A phenylalanine on a strand, in a surface crowded with aspartates and glutamates, marks the binding site on the regulator of ribonuclease activity B domain-containing protein from Caryophanon. The binder is a 113-residue nanobody. Every structure and every effect on binding described here comes from computation, and none has been measured.

Target sequence: MTTFPQDEDGLVLQELADEGVDFNVLHDIDFFVGAPSEKAANDIKAAIEEADFSAEVAFDEEVNDWTVFVYVSAHLDYDILKEIQETLDALAKPYDGFSDGWAVLLPEQE

Starting nanobody sequence: EVQLVESGGGVVQPGGSLRLSCVASRIIAGLSYMAWYRQTPGNQRDWLATIRRNGEEKYADSVKGRFTVSRDNAKNTVYLQMNSLRPEDTALYYCRDTFYDYWGQGTLVTVSS

Computed backbone of the complex, before any changes:
């Protein structure tokens, strides 16, 4: 039996649970939004910031892609993560962008 | 500390196959936009393939049809299946987390008779 749905997000949450991550505190979560061009990326960033999220545009020369990085402090909760991804996808869609997942960097051990 | 670890390299004859693996360390949860590269001595790294979390794949022309990138999100692992290998595929193969710009140490593939 799992405590999470068996989709992409649920599998990552299960990994975090297996690693002993504390789900009762806020985490810095990175969300990613793909964009088809520089103009689209900047328009998406503006829309995301109007919705009170912190965002940054990046271009990666190695893969020739534009990405909007979205920085959120939230609980690692399946429904919250889905809601944020749906919101970001809706904000990106008018500019042919899309929600491209999320990730968490865990603290390094000393 | 190493954030990504490649494995699966080795010596194989022309026409052979190998599957490379790339596993994230405990520092990264949620591999999203992953890429494979290779490098021969004295040259810059060459991009080979990308895979997004949603499964979208892209390939360099030089490997299209012979290499397949895939992912297993339950294992936080990305794979590169290499078929119909040629001597010119001999290289050090790297995976990269594109969003965080983390690179692995590389795994050596030698295609030789």
């Amino acid at each position: 039996m799992t405590t999470f749905p068996q989709d992409e997000d649920g599998l990552v949450l299960q990994e975090l649970a297996d690693e002993g991550v504390d789900f009762n505190v806020l985490h810095d979560i990175d969300f990613f939004v793909g964009a088809p061009s520089e103009k689209a990326a900047n328009d998406i960033k503006a829309a995301i910031e109007e919705a009170d999220f912190s965002a940054e545009v990046a271009f990666d020369e190695e893969v020739n892609d534009w990405t909007v990085f979205v920085y959120v402090s939230a609980h690692l909760d399946y429904d919250i993560l889905k809601e944020i991804q749906e919101t970001l996808d809706a904000l990106a869609k008018p500019y042919d962008g899309f929600s491209d997942g999320w990730a968490v960097l865990l603290p390094e051990q000393e | 500390e190493v954030q990504l670890v490649e494995s699966g390299g080795g010596v194989v004859q022309p026409g052979g196959s190998l599957r490379l693996s790339c596993v994230a360390s405990r520092i990264i949860a949620g591999l999203s936009y992953m890429a494979w590269y290779r490098q021969t001595p004295g040259n810059q790294r060459d991009w080979l393939a990308t895979i997004r979390r949603n499964g979208e794949e892209k390939y360099a022309d030089s490997v299209k049809g012979r290499f397949t990138v895939s992912r297993d999100n339950a294992k936080n692992t990305v794979y590169l299946q290499m078929n119909s290998l040629r001597p010119e595929d001999t290289a050090l193969y790297y995976c990269r987390d594109t969003f965080y710009d983390y690179w692995g140490q590389g795994t050596l593939v030698t295609v030789s008779s």

Residues are numbered sequentially along each chain, without an antibody numbering scheme, and edits always refer to the binder. That phenylalanine is target F32. Around it, the site takes in strand residues such as D30, D60, D65 and D100, a loop carrying E62 and V63, and a helical stretch from E8 to E19. The starting nanobody is the current lead at the outset.

The first design changes F to I at position 99, in CDR3, and the predicted effect is negative. Binder F99 rests against target F32, T67 and F69, whereas isoleucine keeps the aromatic partners and loses T67. Being hydrophobic is evidently not enough at this position, and the edit is dropped.

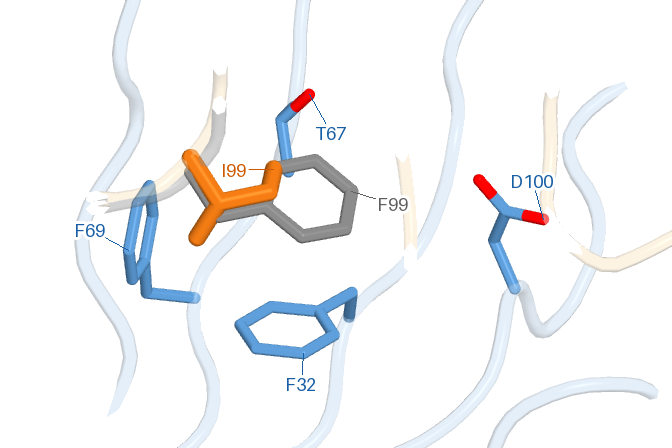
F to I at position 99 with target F32, T67, F69 and D100; in the close-ups the old side chain is gray, the new one orange and target residues blue. Here and below, any dashes link polar atoms that lie close in one sampled model; the text counts only contacts that most of the models share.

Changing Y to G at position 100 and Y to N at position 102, both in CDR3, is predicted to destabilize the complex greatly. Binder Y100 hydrogen-bonds to target D30 and lies against F32, A103 and L105, while binder Y102 only grazes L105. Neither replacement holds a lasting contact. Losing Y100 is the likelier cause, although the edits are not separated, and neither is kept.

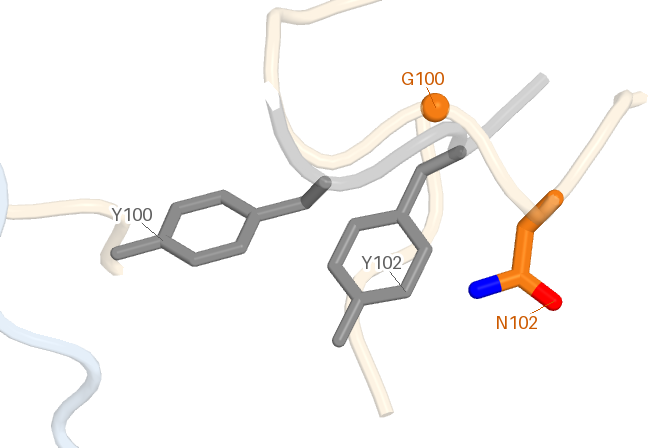
Y to G at position 100 and Y to N at position 102, with the old binder laid onto the new pose and no target residue near enough to draw.

R to L at position 52, in CDR2, is computed to be unfavorable. The arginine forms salt bridges with target D65 and D100 and leans on target F98. Leucine, shorter and uncharged, merely brushes D65, which probably leaves these carboxylates less well compensated. The current lead keeps its arginine.

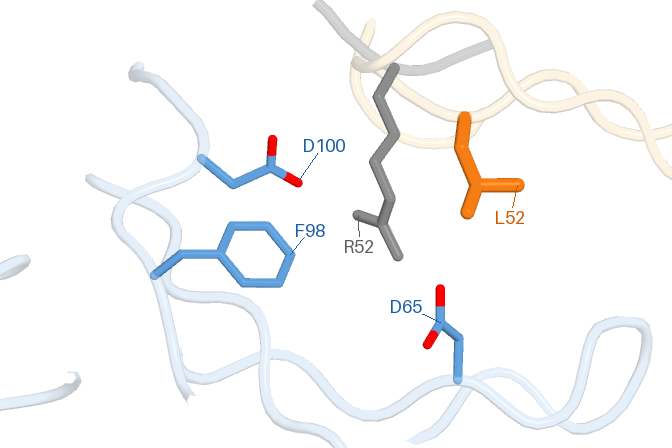
R to L at position 52, with target D65, F98 and D100.

For A to T at position 29, in CDR1, together with Y to K at position 100, the predicted effect is negative. Threonine touches target A103 but gives up the alanine's contact with L16 and its backbone hydrogen bond to V104. Lysine forms a salt bridge with target D30 but lacks the tyrosine's contacts with F32, A103 and L105. The new charge pair apparently cannot repay the combined losses, and both edits are discarded.

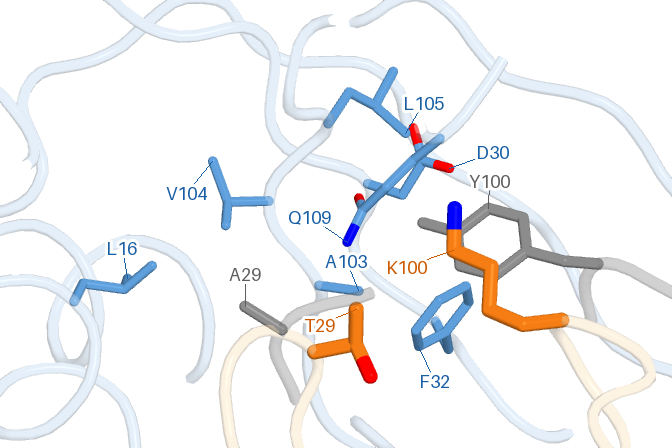
A to T at position 29 and Y to K at position 100, with target L16, D30, F32, A103, V104, L105 and Q109.

The next design, T to K at position 98 in CDR3, is predicted to stabilize the complex. Threonine simply touches target D60 and V63, whereas lysine forms salt bridges with D60 and E62. Binder framework residues Y37 and W47 also gain contacts with E62. A long, positive side chain seems well matched to this acidic patch, and the design becomes the current lead.

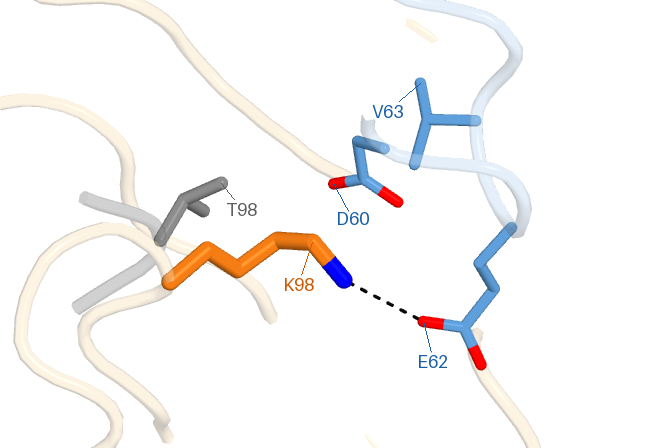
T to K at position 98, with target D60, E62 and V63.

A to V at position 29 is computed to be unfavorable and is not carried forward. Valine retains the contact with target L16 and the backbone hydrogen bond to V104, and it adds L106, while binder Y33 loses some contact with target D65. These changes do not clearly explain the result, though a branched side chain may fit poorly here.

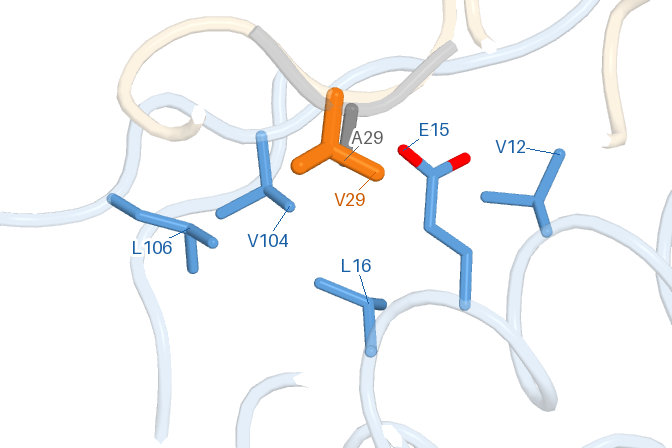
A to V at position 29, with target V12, E15, L16, V104 and L106.

With G to R at position 30, in CDR1, the predicted effect is neutral. Glycine only skims target V12, W102 and A103. Arginine settles against them, hydrogen-bonds to the W102 backbone and forms salt bridges with E8 and D9. The cost of ordering and desolvating a long side chain may cancel these gains, and the current lead stands.

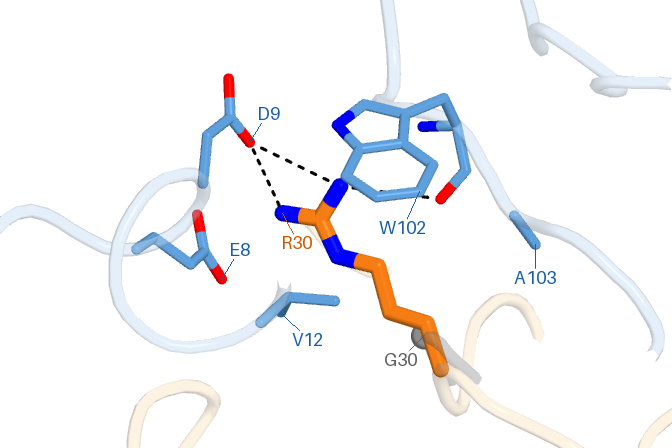
G to R at position 30, with target E8, D9, V12, W102 and A103.

G to V at position 30, combined with T to H at position 50 in CDR2, is computed to be strongly unfavorable. Valine touches target A103, but histidine loses the threonine's contact with target V63. Nearby, binder W47 parts from target E62, and binder K58 loses its hydrogen bond to the V63 backbone. This pattern suggests that histidine disturbs the fit to the target loop, though neither edit is tested alone. Both are dropped.

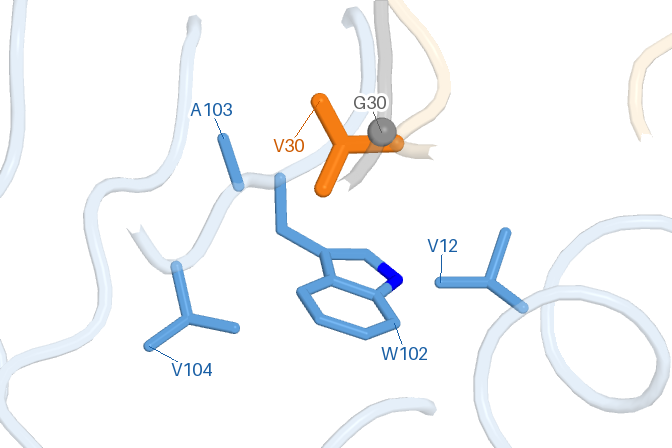
G to V at position 30, with target V12, W102, A103 and V104.

Y to W at position 100 is predicted to destabilize the complex. Tryptophan still hydrogen-bonds to target D30 and lies against A103 and L105, but it trades F32 for V104. Every replacement tried here loses F32, which suggests that tyrosine has the right shape to reach both that ring and D30. The tyrosine stays.

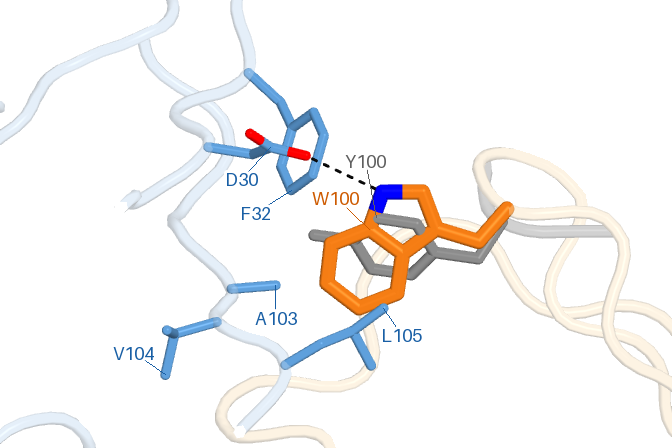
Y to W at position 100, with target D30, F32, A103, V104 and L105.

The predicted effect of R to N at position 52 is strongly negative. In the current lead, the arginine supplements its salt bridges to target D65 and D100 with hydrogen bonds to T67 and the W66 backbone. Asparagine makes only a glancing contact with D100, and binder K58 also loses its salt bridge with D65. Polarity alone does not appear to replace the arginine's reach and charge, and the edit is set aside.

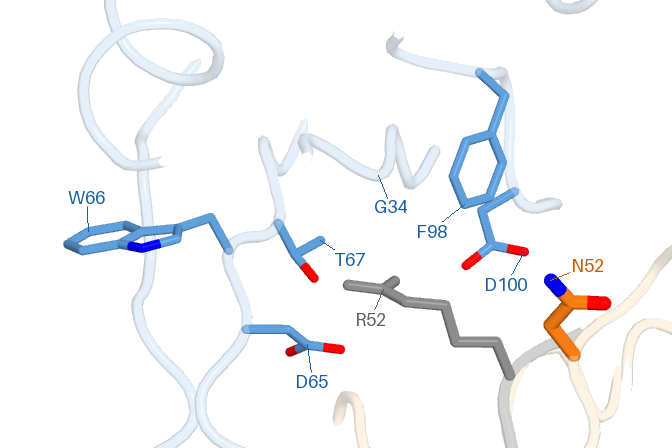
R to N at position 52, with target G34, D65, W66, T67, F98 and D100.

Changing Y to N at position 33, in CDR1, is computed to be highly unfavorable. The tyrosine spans target D60 and D65 and hydrogen-bonds to the latter, whereas asparagine just grazes target D100. Binder R52 also loses its hydrogen bonds to target W66 and T67, so the ring may help position its neighbors. The current lead is unchanged.

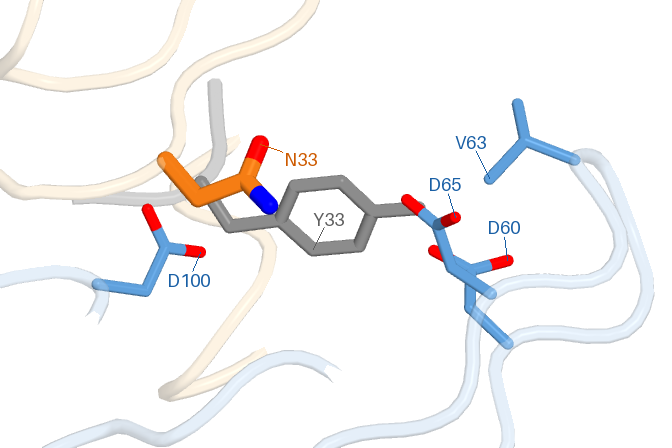
Y to N at position 33, with target D60, V63, D65 and D100.

R to N at position 52, now paired with N to V at position 54 in CDR2, is predicted to leave stability about the same. The arginine's salt bridges are again absent, but binder N52 and V54 both rest against target D100, and binder V54 and E56 touch target F98. Since the edit at position 52 is so costly alone, valine appears to compensate for it, perhaps through closer packing. The pair is not adopted.

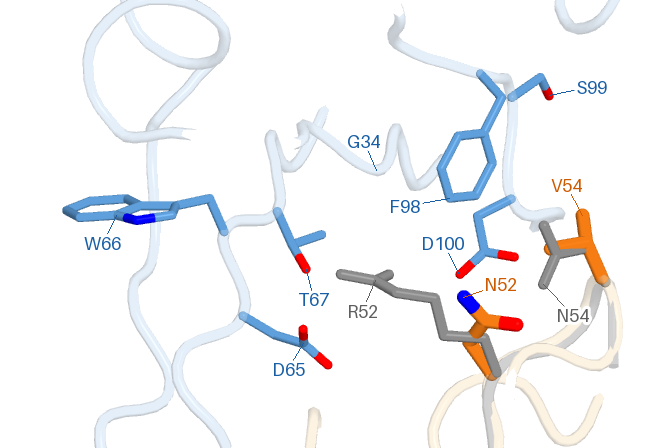
R to N at position 52 and N to V at position 54, with target G34, D65, W66, T67, F98, S99 and D100.

F to N at position 99 is computed to be favorable, and this design becomes the current lead. Like the earlier isoleucine, asparagine keeps target F32 and F69 and loses T67, so local contacts do not explain the gain. CDR1 also shifts: binder I27 meets target V12 and E15, while backbone hydrogen bonds to target V104 and L106 disappear. The benefit may lie in this rearrangement or in a polar residue suiting the neighboring binder K98.

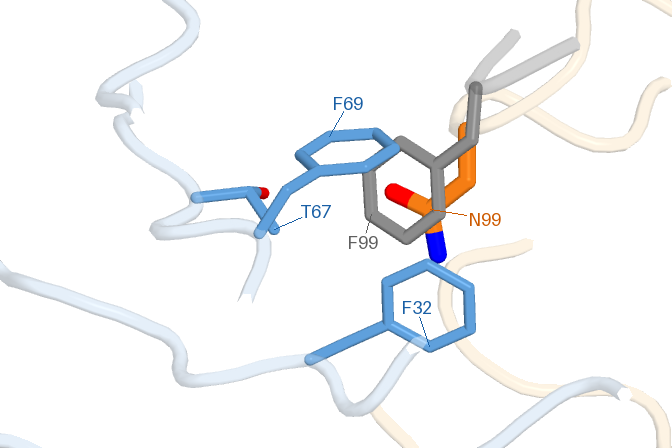
F to N at position 99, with target F32, T67 and F69.

Together, G to R at position 30 and E to R at position 56, in CDR2, are predicted to stabilize the complex. Binder R30 lies against target V12 and forms a salt bridge with E8. Binder R56 keeps the glutamate's contact with target F98 and adds a hydrogen bond to the target D96 backbone. Reversing a negative charge beside an acidic target plausibly helps, particularly as R30 alone is neutral in an earlier lead, but R56 is not tested by itself. Both edits enter the current lead.

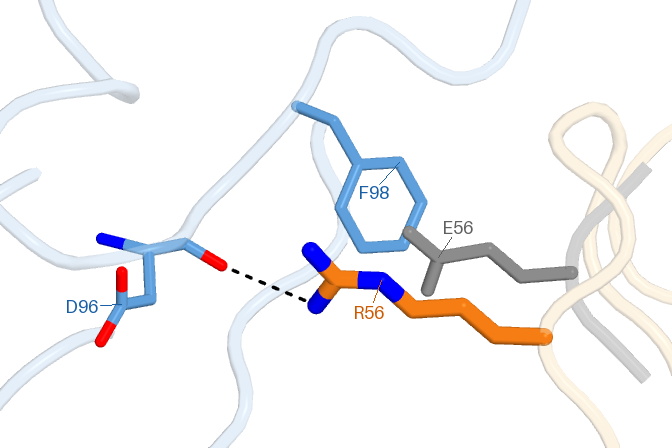
E to R at position 56, with target D96 and F98.

For K to W at position 98 with N to Y at position 99, the predicted effect is strongly negative. Tryptophan spreads over target A58, F59, D60 and F69 and hydrogen-bonds to D60, while tyrosine regains T67 and hydrogen-bonds to target D100. However, the lysine's salt bridges vanish, as does the one between binder R96 and target E62. Added aromatic surface seems a poor exchange for charge pairing, and neither edit is retained.

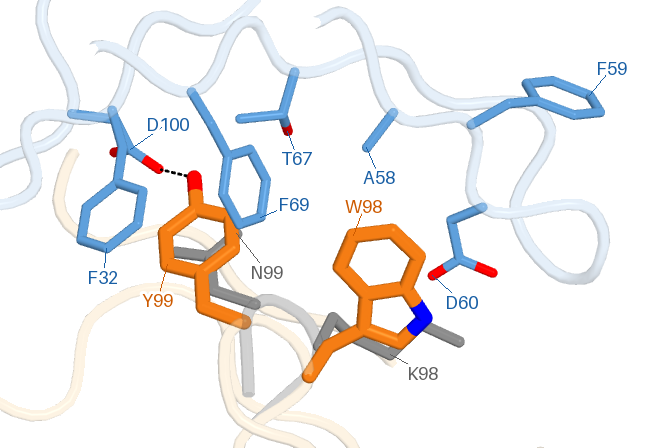
K to W at position 98 and N to Y at position 99, with target F32, A58, F59, D60, T67, F69 and D100.

Y to K at position 33 with K to R at position 98 is computed to be unfavorable. Binder K33 replaces the tyrosine's hydrogen bond to target D60 with salt bridges to D60 and D65, and binder R98 reaches E61 as well as D60 and E62. Elsewhere, binder S32 loses its hydrogen bond to the target D100 backbone, and binder E1 approaches the like-charged target E108. The missing ring may outweigh the new charge pairs, though the cause is not isolated. The current lead stays.

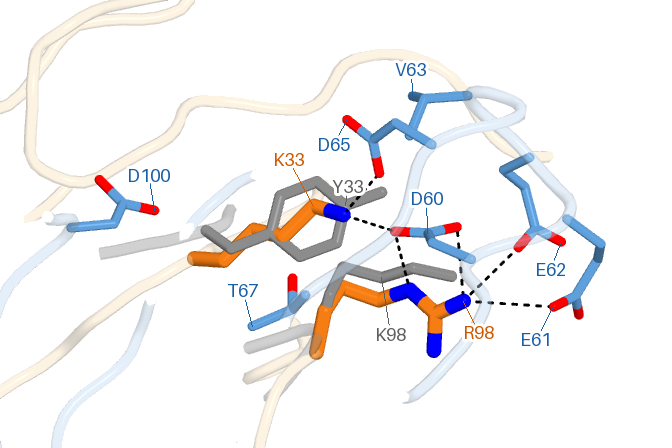
Y to K at position 33 and K to R at position 98, with target D60, E61, E62, V63, D65, T67 and D100.

I to L at position 27, in CDR1, with R to S at position 96, in CDR3, has essentially no predicted effect. Leucine keeps target E15 but loses L11, and serine gives up the arginine's salt bridge with target E62. Binder R53 gains a salt bridge with target D9, which may offset these losses, and binder K98 still pairs with E62. The edits are not carried forward.

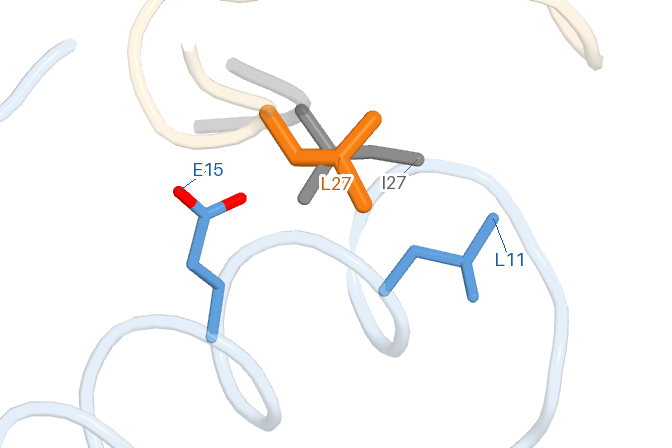
I to L at position 27, with target L11 and E15.

The best design overall carries G to R at position 30, E to R at position 56, T to K at position 98 and F to N at position 99. It is computed to be far more favorable than the starting nanobody, and its interface is predicted with confidence.

Final nanobody sequence: EVQLVESGGGVVQPGGSLRLSCVASRIIARLSYMAWYRQTPGNQRDWLATIRRNGREKYADSVKGRFTVSRDNAKNTVYLQMNSLRPEDTALYYCRDKNYDYWGQGTLVTVSS

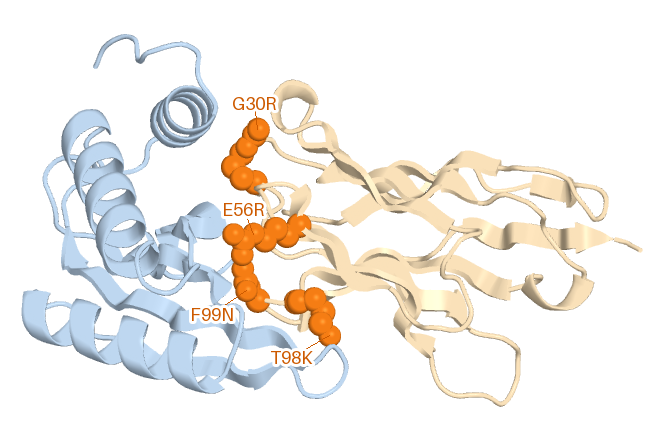
The whole final complex, with the target pale blue, the binder pale orange and the side chains that differ from the start as orange spheres.

Against this target, the predictions favor well-placed positive charges supported by tyrosines. Binder position 98 is best served by lysine, paired with target D60 and E62. Position 52 favors arginine between target D65 and D100, although valine at position 54 can make up for an asparagine there. Tyrosine is preferred at position 100, where it joins target D30 to the hydrophobic patch of F32, A103 and L105, and at position 33, beside target D60. Arginines at positions 30 and 56 are favorable as a pair, and with K98 present, position 99 does better with asparagine than with phenylalanine.

The predictions argue against replacing either of those tyrosines, shortening binder R52 on its own, or putting branched side chains at position 29. Aromatics at positions 98 and 99 together also fare poorly, as does valine at position 30 with histidine at position 50. Even on so acidic a surface, an extra salt bridge does not reliably improve predicted binding, least of all when it comes at the expense of a well-seated ring.